# Antibody Fv design against nitrite reductase small subunit NirD

Target, NirD: MWQKVATISEIEEGQAKPVDAGGKPVALFKVEGQFYALDNTCPHRGGPLGEGYLKGTEVTCPWHAWTFDVKTGACQGIPGVKQATFPVKIEGDDVLVDV

Starting Fv, numbered sequentially along each chain: VH: QVQLQQSGADLVRPGASVKLSCTASGFEVTEDVLHWVKQRPEQGLEWIGRIYASLKRVKYAPKFQDKATLTADTSSNTAYLQLSSLTSEDTAVYYCGRTPDPLSWGQGTTLTVSS VL: DIVMTQSQKLMSTSVGDRVSITCKASQIVFNYVAWYQQKPGQSPKPLIYLTTKRFTGVPDRFTGSGSGTDFTLTINNVQSDDLADYFCLQIFKYPLTFGAGTKLELK

In silico complex, binder last:
Amino acid sequence: MWQKVATISEIEEGQAKPVDAGGKPVALFKVEGQFYALDNTCPHRGGPLGEGYLKGTEVTCPWHAWTFDVKTGACQGIPGVKQATFPVKIEGDDVLVDV
Amino acid sequence: QVQLQQSGADLVRPGASVKLSCTASGFEVTEDVLHWVKQRPEQGLEWIGRIYASLKRVKYAPKFQDKATLTADTSSNTAYLQLSSLTSEDTAVYYCGRTPDPLSWGQGTTLTVSS
Amino acid sequence: DIVMTQSQKLMSTSVGDRVSITCKASQIVFNYVAWYQQKPGQSPKPLIYLTTKRFTGVPDRFTGSGSGTDFTLTINNVQSDDLADYFCLQIFKYPLTFGAGTKLELK
Repeated sequence: MWQKVATISEIEEGQAKPVDAGGKPVALFKVEGQFYALDNTCPHRGGPLGEGYLKGTEVTCPWHAWTFDVKTGACQGIPGVKQATFPVKIEGDDVLVDV
Repeated sequence: QVQLQQSGADLVRPGASVKLSCTASGFEVTEDVLHWVKQRPEQGLEWIGRIYASLKRVKYAPKFQDKATLTADTSSNTAYLQLSSLTSEDTAVYYCGRTPDPLSWGQGTTLTVSS
Repeated sequence: DIVMTQSQKLMSTSVGDRVSITCKASQIVFNYVAWYQQKPGQSPKPLIYLTTKRFTGVPDRFTGSGSGTDFTLTINNVQSDDLADYFCLQIFKYPLTFGAGTKLELK
């Protein structure tokens, strides 16, 4: 189900931001003009990935520094660990996430 | 086995600067994120900021933006909190830690700022 | 900033009792709440993360509950060793913010 989570102006290039997608916490990222979304809750101990450090396509969790590819959800250096991803689309000025 | 050892108590004069240390054992600071917290009896616990030691990236609470500087030295496995332009409001116990892990908070450093 | 309010500053109890310590967030923090215990002269010790999950070594008489803005730490069968200050912390958004604490003491 598509949920409006932000307007385009609310997120800048290279920014990670936690957003509310219809009651679900989602981490929203803007990388090279494109938007990506992960489940906000780090699978390790629940750190908020939207408050993580984004460098290129990699976000580092603010608790124990686990790092994830924002496009695929893959955890760097830990095979088999993958964070949930969600589709993102733009309608007018609205950023929508399918949760 | 995981420990954070903080520097000893310090007594400083107003207007000075101080650098508090937090040395990790049982893990590498480069593989983690360290947080700093200030505690005063009447004002409770306040989050100062955090540092990704490997990336040298910091984030501060707004009220500490012009007061605190977080750094790390990976060769000594140590994180630092520098406080500038000290006033009596900076008198507190300062903790470093891996929030919210129970084995990762240091023992605290008492800082006293007194004329 | 998200304000975490612990309306109970001091609670008196007896060994064996059940105590509930409350914490209210000024805005939705989902389940991003942790609870800490602090005894005199010691650093804070985390008890609970993600509202309900206990850290290793925390007795199961400590339970966390709540969601959204309203959170509770419940201590069942209170022991004398549980006499301490208890703080909530929201970890949803920077700056991270703590409640002012609730002191638990014996009657």

All structures and outcomes here come from computational prediction, and none has been tested at the bench.

## The antibody loops around NirD Pro62 and Trp63

Trial 1 makes the substitution heavy-chain Pro100→Ala, and the modelled interface is essentially unchanged. Pro100, in CDR-H3, lies against NirD Trp63. The smaller alanine keeps no lasting hold on the target, but neighbouring heavy-chain Thr99 now rests on the same tryptophan, which may make up for the loss. The starting design remains the template, the best design so far, on which the next trial is built.

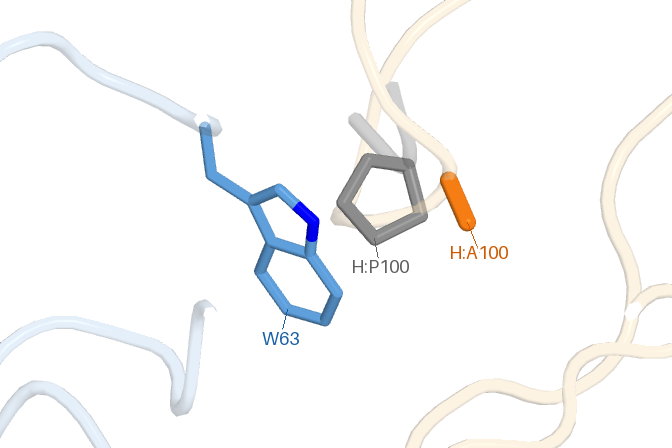
Heavy-chain Pro100→Ala beside NirD Trp63, with the old side chain in gray, the new one in orange and the target in blue. In every panel, a dashed line is a polar contact in that particular model; the text counts only contacts that most of the models share.

With heavy-chain Tyr52→Phe + Thr99→Asn + light-chain Phe30→Arg + Tyr49→Arg, trial 2 sees the modelled interface deteriorate sharply. In the template, Tyr52 lies on NirD Tyr53, Thr60 and Cys61, Thr99 grazes Trp63, Phe30 covers Asp20, Gly23 and Pro25, and framework Tyr49 leans on Arg45. The variant cannot be placed reliably on the target, so its contacts are unknown. Trading aromatic rings for positive charges, one beside a target arginine, could be costly, but no single substitution can be blamed. The set is dropped.

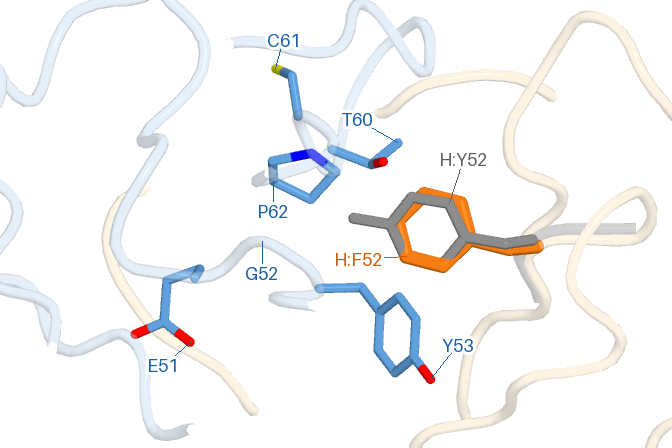
Heavy-chain Tyr52→Phe with NirD Tyr53, Thr60, Cys61 and Pro62.

Trial 3 combines heavy-chain Val33→Ala + Leu55→Phe + Pro100→Asp + light-chain Tyr32→Leu, and the modelled interface deteriorates severely. Val33 originally touches NirD Pro62, Trp63 and Ala65, Leu55 meets Tyr53, and Pro100 meets Trp63. Tyr32 stacks against Pro25 and Pro48 and hydrogen-bonds to Asn40 and Thr41. No trustworthy arrangement emerges for the variant. Leucine offers neither the flat ring nor the hydroxyl of tyrosine, and aspartate brings charge to a nonpolar contact, though the separate effects are unknown. The template stays.

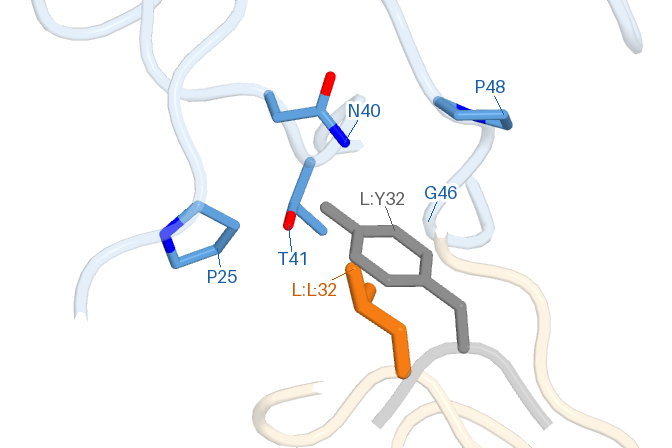
Light-chain Tyr32→Leu with NirD Pro25, Asn40, Thr41 and Pro48.

In trial 4, heavy-chain Glu31→Asp + Val33→Thr + Leu55→Val + light-chain Leu96→Glu leaves the modelled interface about where it was. Asp31 only brushes NirD His64 and Ala65, as the glutamate did. Thr33 keeps Pro62 but lets go of Trp63 and Ala65, Val55 still meets Tyr53, and position 96 has no stable contact either way. Heavy-chain Tyr52 loses its hydrogen bonds to the target backbone, while heavy-chain Arg50 gains one at Glu51 and packs against Pro62, and light-chain Ile91 reaches Pro48. Gains and losses seem to cancel, and nothing is carried forward.

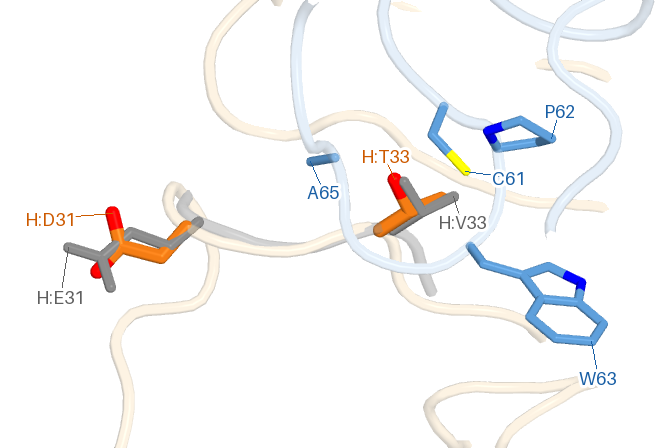
Heavy-chain Val33→Thr + Glu31→Asp near NirD Pro62, Trp63 and Ala65.

## Aromatic residues of CDR-L1 and CDR-H2

Trial 5 tests light-chain Tyr32→Trp, and the modelled interface improves. The tyrosine, in CDR-L1, hydrogen-bonds to NirD Asn40 and Thr41. Tryptophan gives up those bonds but packs against both residues, keeps Pro25 and Pro48, and forms a hydrogen bond to the backbone of Gly46. Elsewhere, heavy-chain Thr99 and light-chain Tyr49 settle on Trp63 and heavy-chain Asp101 meets Arg45, while heavy-chain Asp32 eases away from His64. The broader ring probably fills this proline-flanked patch better while still supplying a hydrogen-bond donor. This variant becomes the template.

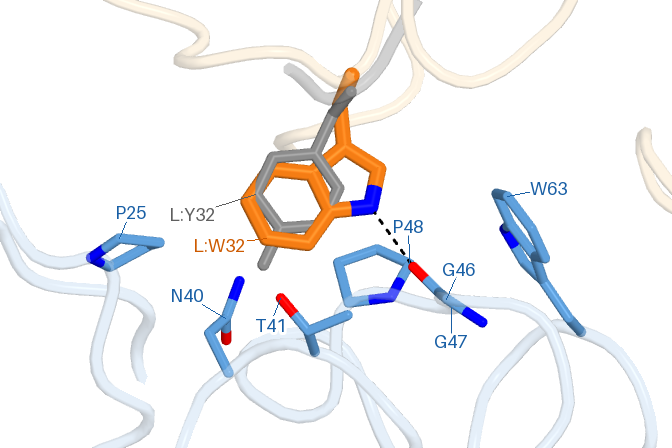
Light-chain Tyr32→Trp among NirD Pro25, Asn40, Thr41, Gly46, Pro48 and Trp63.

Heavy-chain Tyr52→Glu, in trial 6, makes the modelled interface deteriorate. In the current template this CDR-H2 tyrosine spreads over NirD Tyr53, Thr60, Cys61, Pro62 and Ala65 and hydrogen-bonds to the backbone at Tyr53, Thr60 and Cys61. Glutamate touches only Tyr53. Heavy-chain Arg50 gains bonds to Glu51 and Tyr53, but heavy-chain Leu55 loses its packing on Tyr53 and Arg57 its hydrogen bond there. A flexible, charged side chain appears to be a poor replacement for the ring, and Tyr52 is retained.

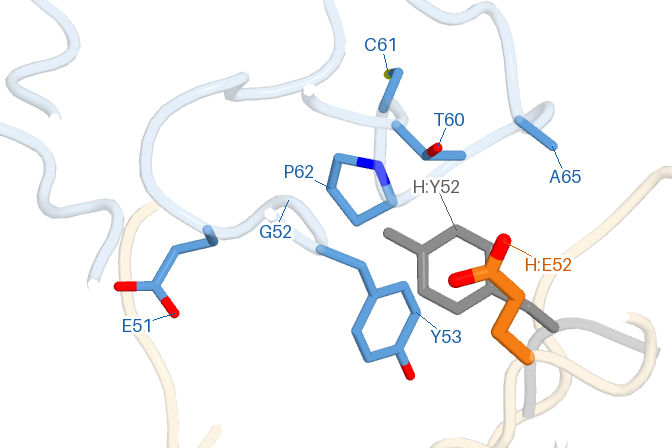
Heavy-chain Tyr52→Glu facing NirD Tyr53, Thr60, Cys61, Pro62 and Ala65.

Trial 7 tries heavy-chain Tyr52→Phe alone, with no appreciable change in the modelled interface. Lacking the hydroxyl, phenylalanine makes none of the hydrogen bonds to the target backbone, yet it still lies on NirD Thr60 and Pro62. Set beside the glutamate result, this suggests that the ring matters more than the bonds. It also makes this substitution unlikely to be the sole cause of the decline in trial 2. The template keeps its tyrosine.

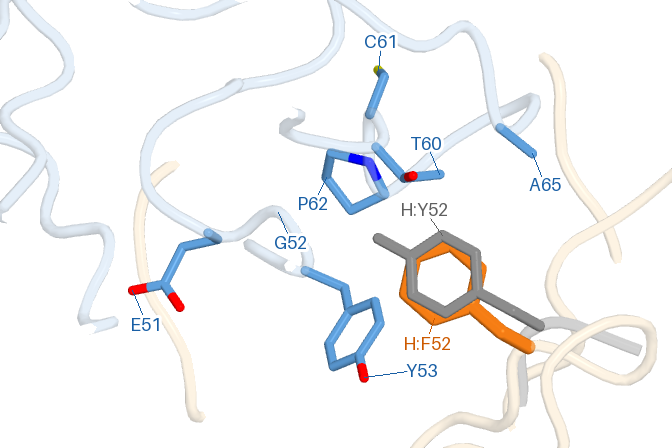
Heavy-chain Tyr52→Phe beside NirD Tyr53, Thr60 and Pro62.

Trial 8 introduces heavy-chain Asp32→Trp + Pro100→Ile + light-chain Phe30→His + Tyr94→Phe. The modelled interface deteriorates greatly. Beforehand, Asp32 skims NirD Trp63 and His64, Pro100 rests on Trp63, Phe30 spans Asp20, Gly23, Lys24 and Pro25, and Tyr94 lies against Glu51, bonding to it through its own backbone. Afterwards the position of the Fv is too uncertain to read. Added bulk near Trp63 and a more polar ring at light-chain 30 are both plausible causes, but neither is isolated, and the set is discarded.

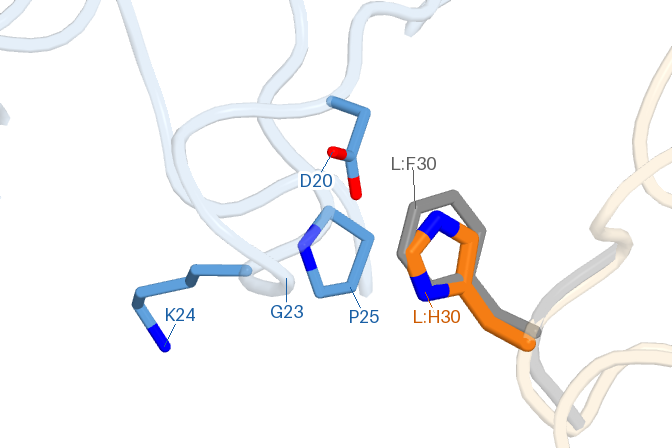
Light-chain Phe30→His with NirD Asp20, Gly23, Lys24 and Pro25.

## The rim of the interface and the contacts with NirD Trp63

After heavy-chain Val29→Ile in trial 9, the modelled interface holds steady. Neither side chain at this CDR-H1 position makes a persistent contact with NirD, so the extra carbon presumably has nothing to offer the interface. Valine stays.

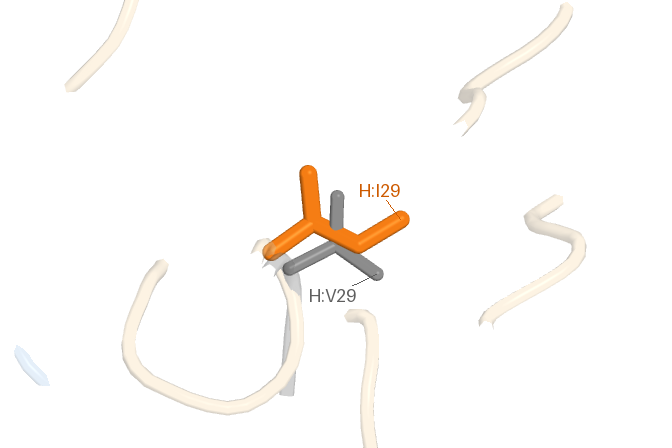
Heavy-chain Val29→Ile, with no target residue near enough to be drawn.

Trial 10 is light-chain Ile91→Tyr, and the modelled interface deteriorates. The CDR-L3 isoleucine packs against NirD Trp63. Tyrosine keeps that contact and adds Pro48, and heavy-chain Asp32 regains His64, but light-chain Leu50 comes off Trp63. The larger ring may disturb the fit around the tryptophan, although the contacts alone do not clearly account for the decline. Ile91 is kept.

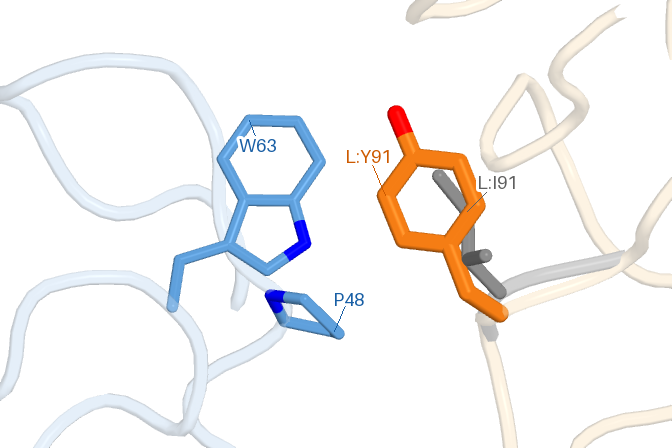
Light-chain Ile91→Tyr next to NirD Pro48 and Trp63.

The substitution in trial 11 is light-chain Asn31→Lys, which improves the modelled interface. The CDR-L1 asparagine has no regular partner on the target, whereas lysine packs along NirD Thr41 and hydrogen-bonds to it. Its length probably lets it span a gap that asparagine cannot, with no other contact lost. Lys31 joins light-chain Trp32 in the template.

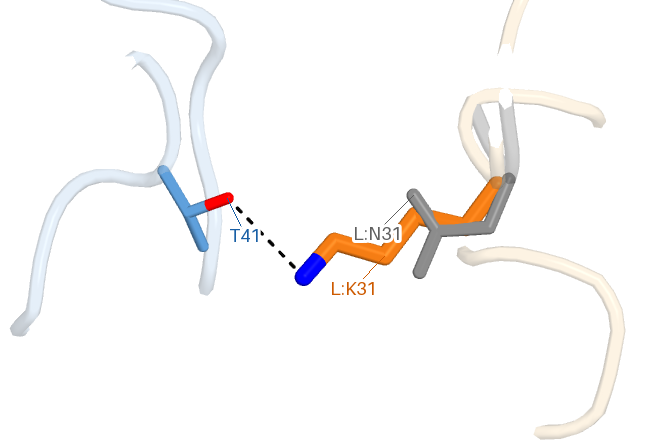
Light-chain Asn31→Lys beside NirD Thr41.

Trial 12, heavy-chain Arg57→Ala, leaves the modelled interface much the same. The CDR-H2 arginine both hydrogen-bonds to NirD Tyr53 and packs against it, and alanine preserves only the packing. Light-chain Ile28 also slips off Asp20. The arginine's bond therefore seems to contribute little, as is common for polar contacts that compete with water. The template is unchanged.

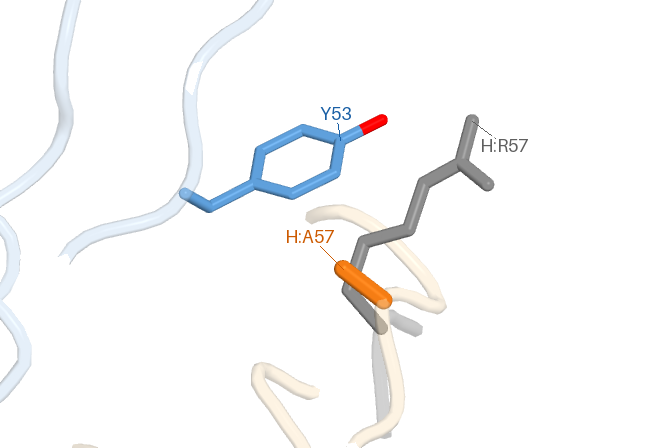
Heavy-chain Arg57→Ala beside NirD Tyr53.

When trial 13 makes light-chain Leu50→Glu, the modelled interface deteriorates drastically. Leu50, in CDR-L2, presses against NirD Trp63, and with glutamate there the Fv finds no dependable position. The likely reason is that a carboxylate must shed water to sit against the tryptophan's nonpolar surface and gets little in return. Leucine is retained.

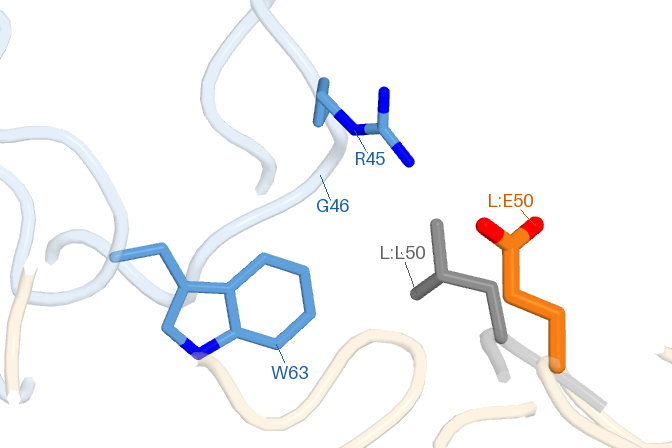
Light-chain Leu50→Glu with NirD Arg45, Gly46 and Trp63.

## CDR-H1, CDR-H2 and the surface around NirD Tyr53

Trial 14 brings heavy-chain Val33→Lys, and the modelled interface deteriorates by a wide margin. Val33, in CDR-H1, packs on NirD Pro62 and Trp63 and shares a main-chain hydrogen bond with Trp63. Lysine still touches both but bonds to the backbone of Pro62 instead, and light-chain Lys93 picks up Glu51. Meanwhile heavy-chain Tyr52 loses its packing on Thr60 and its backbone bonds at Tyr53 and Thr60. These shifts hardly explain so large a decline; a long, charged side chain may simply be hard to accommodate in so close a space. The substitution is not adopted.

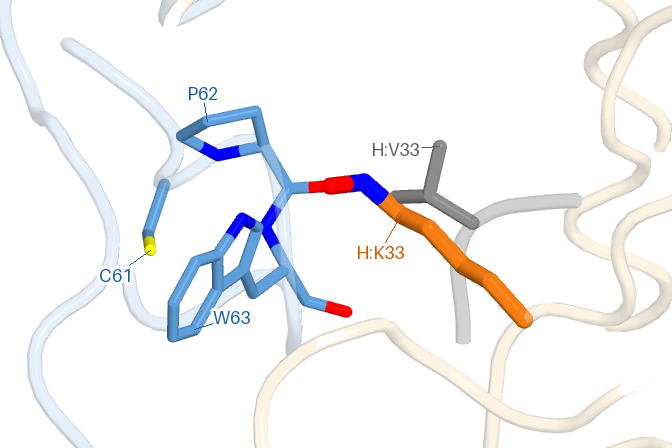
Heavy-chain Val33→Lys against NirD Cys61, Pro62 and Trp63.

In trial 15, heavy-chain Glu31→Asp + Asp32→Tyr + Val33→Thr + light-chain Lys93→Thr improves the modelled interface. Asp31 loses the glutamate's faint touch on NirD His64, and Tyr32 only grazes Trp63. Thr33, similar in size to valine but bearing a hydroxyl, trades valine's contacts for hydrogen bonds to Tyr53 and the backbone of Pro62. In CDR-L3, Thr93 exchanges the lysine's packing on Pro18 for a hydrogen bond to Glu51.

Around them, heavy-chain Arg50 settles on Tyr53, heavy-chain Arg57 bonds to the backbone of Leu54 and light-chain Leu50 reaches Gly46, while heavy-chain Tyr52 loses backbone bonds and its contact with Cys61. The new polar contacts may underlie the gain, but no one substitution can take the credit, and Asp31 and Thr33 were also part of the neutral set in trial 4. All four enter the template.

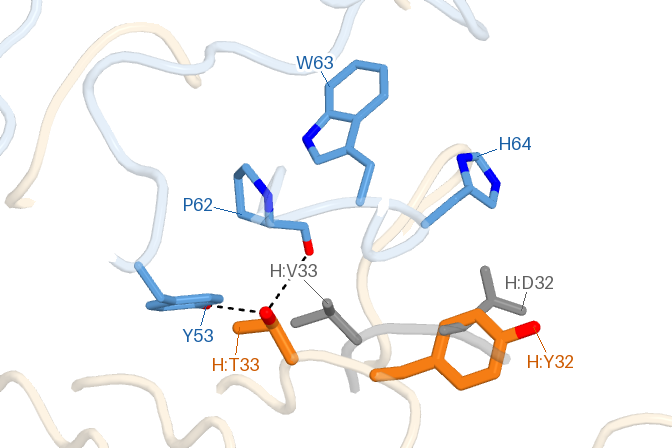
Heavy-chain Val33→Thr + Asp32→Tyr near NirD Tyr53, Pro62, Trp63 and His64.

Trial 16 makes heavy-chain Tyr52→Asn, and the modelled interface deteriorates. By now the tyrosine only packs, against NirD Tyr53 and Thr60, and asparagine keeps just Tyr53. Heavy-chain Leu55 moves onto Tyr53, but more distant contacts fall away: heavy-chain Thr99 with Trp63, heavy-chain Asp101 with Arg45, and light-chain Leu50 with Gly46. Together with the glutamate and phenylalanine results, this points to an aromatic ring that helps seat the Fv. Tyr52 stays.

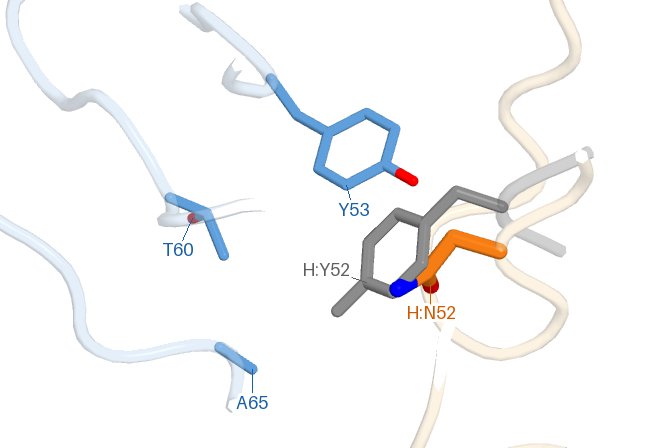
Heavy-chain Tyr52→Asn with NirD Tyr53, Thr60 and Ala65.

## The resulting design and what NirD favors

The best design is the template from trial 15, carrying heavy-chain Glu31→Asp + Asp32→Tyr + Val33→Thr + light-chain Asn31→Lys + Tyr32→Trp + Lys93→Thr. Its modelled interface is confidently placed and greatly improved over the start.

Final Fv: VH: QVQLQQSGADLVRPGASVKLSCTASGFEVTDYTLHWVKQRPEQGLEWIGRIYASLKRVKYAPKFQDKATLTADTSSNTAYLQLSSLTSEDTAVYYCGRTPDPLSWGQGTTLTVSS VL: DIVMTQSQKLMSTSVGDRVSITCKASQIVFKWVAWYQQKPGQSPKPLIYLTTKRFTGVPDRFTGSGSGTDFTLTINNVQSDDLADYFCLQIFTYPLTFGAGTKLELK

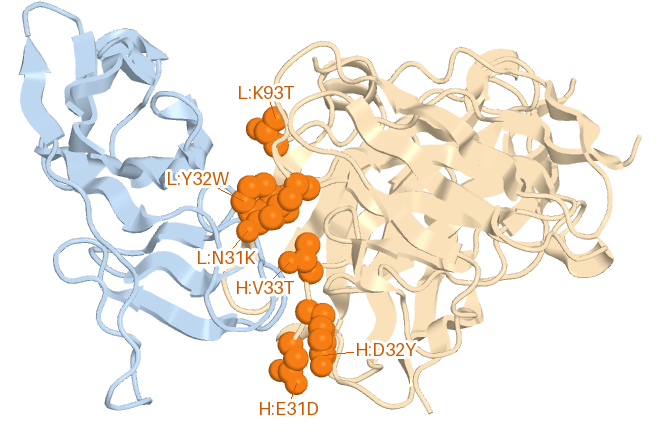
The whole final complex, with NirD in pale blue, the Fv in pale orange and the side chains that differ from the start as orange spheres.

The predictions favor a largely nonpolar enclosure for NirD Trp63, formed by light-chain Trp32, Tyr49, Leu50 and Ile91 with heavy-chain Thr99 and Pro100. Aliphatic side chains suit light-chain 50 and 91. Next door, the patch formed by NirD Pro25, Asn40, Thr41, Gly46 and Pro48 prefers tryptophan's large, hydrogen-bonding ring at light-chain 32, and Thr41 rewards the reach of lysine at light-chain 31. Light-chain Phe30 over NirD Asp20, Gly23, Lys24 and Pro25, the bonds from light-chain Thr93 and Tyr94 to Glu51, and the salt bridge from heavy-chain Asp101 to Arg45 extend the modelled interface, though none is tested alone.

On the heavy-chain side, the predictions favor an aromatic ring at position 52, against NirD Tyr53 and Thr60, and a compact valine or threonine at 33, against Pro62. Heavy-chain 57 and 100 each tolerate alanine, and 29 tolerates isoleucine. They argue against glutamate at light-chain 50, lysine at heavy-chain 33, a tyrosine ring at light-chain 91, and polar, non-aromatic side chains at heavy-chain 52.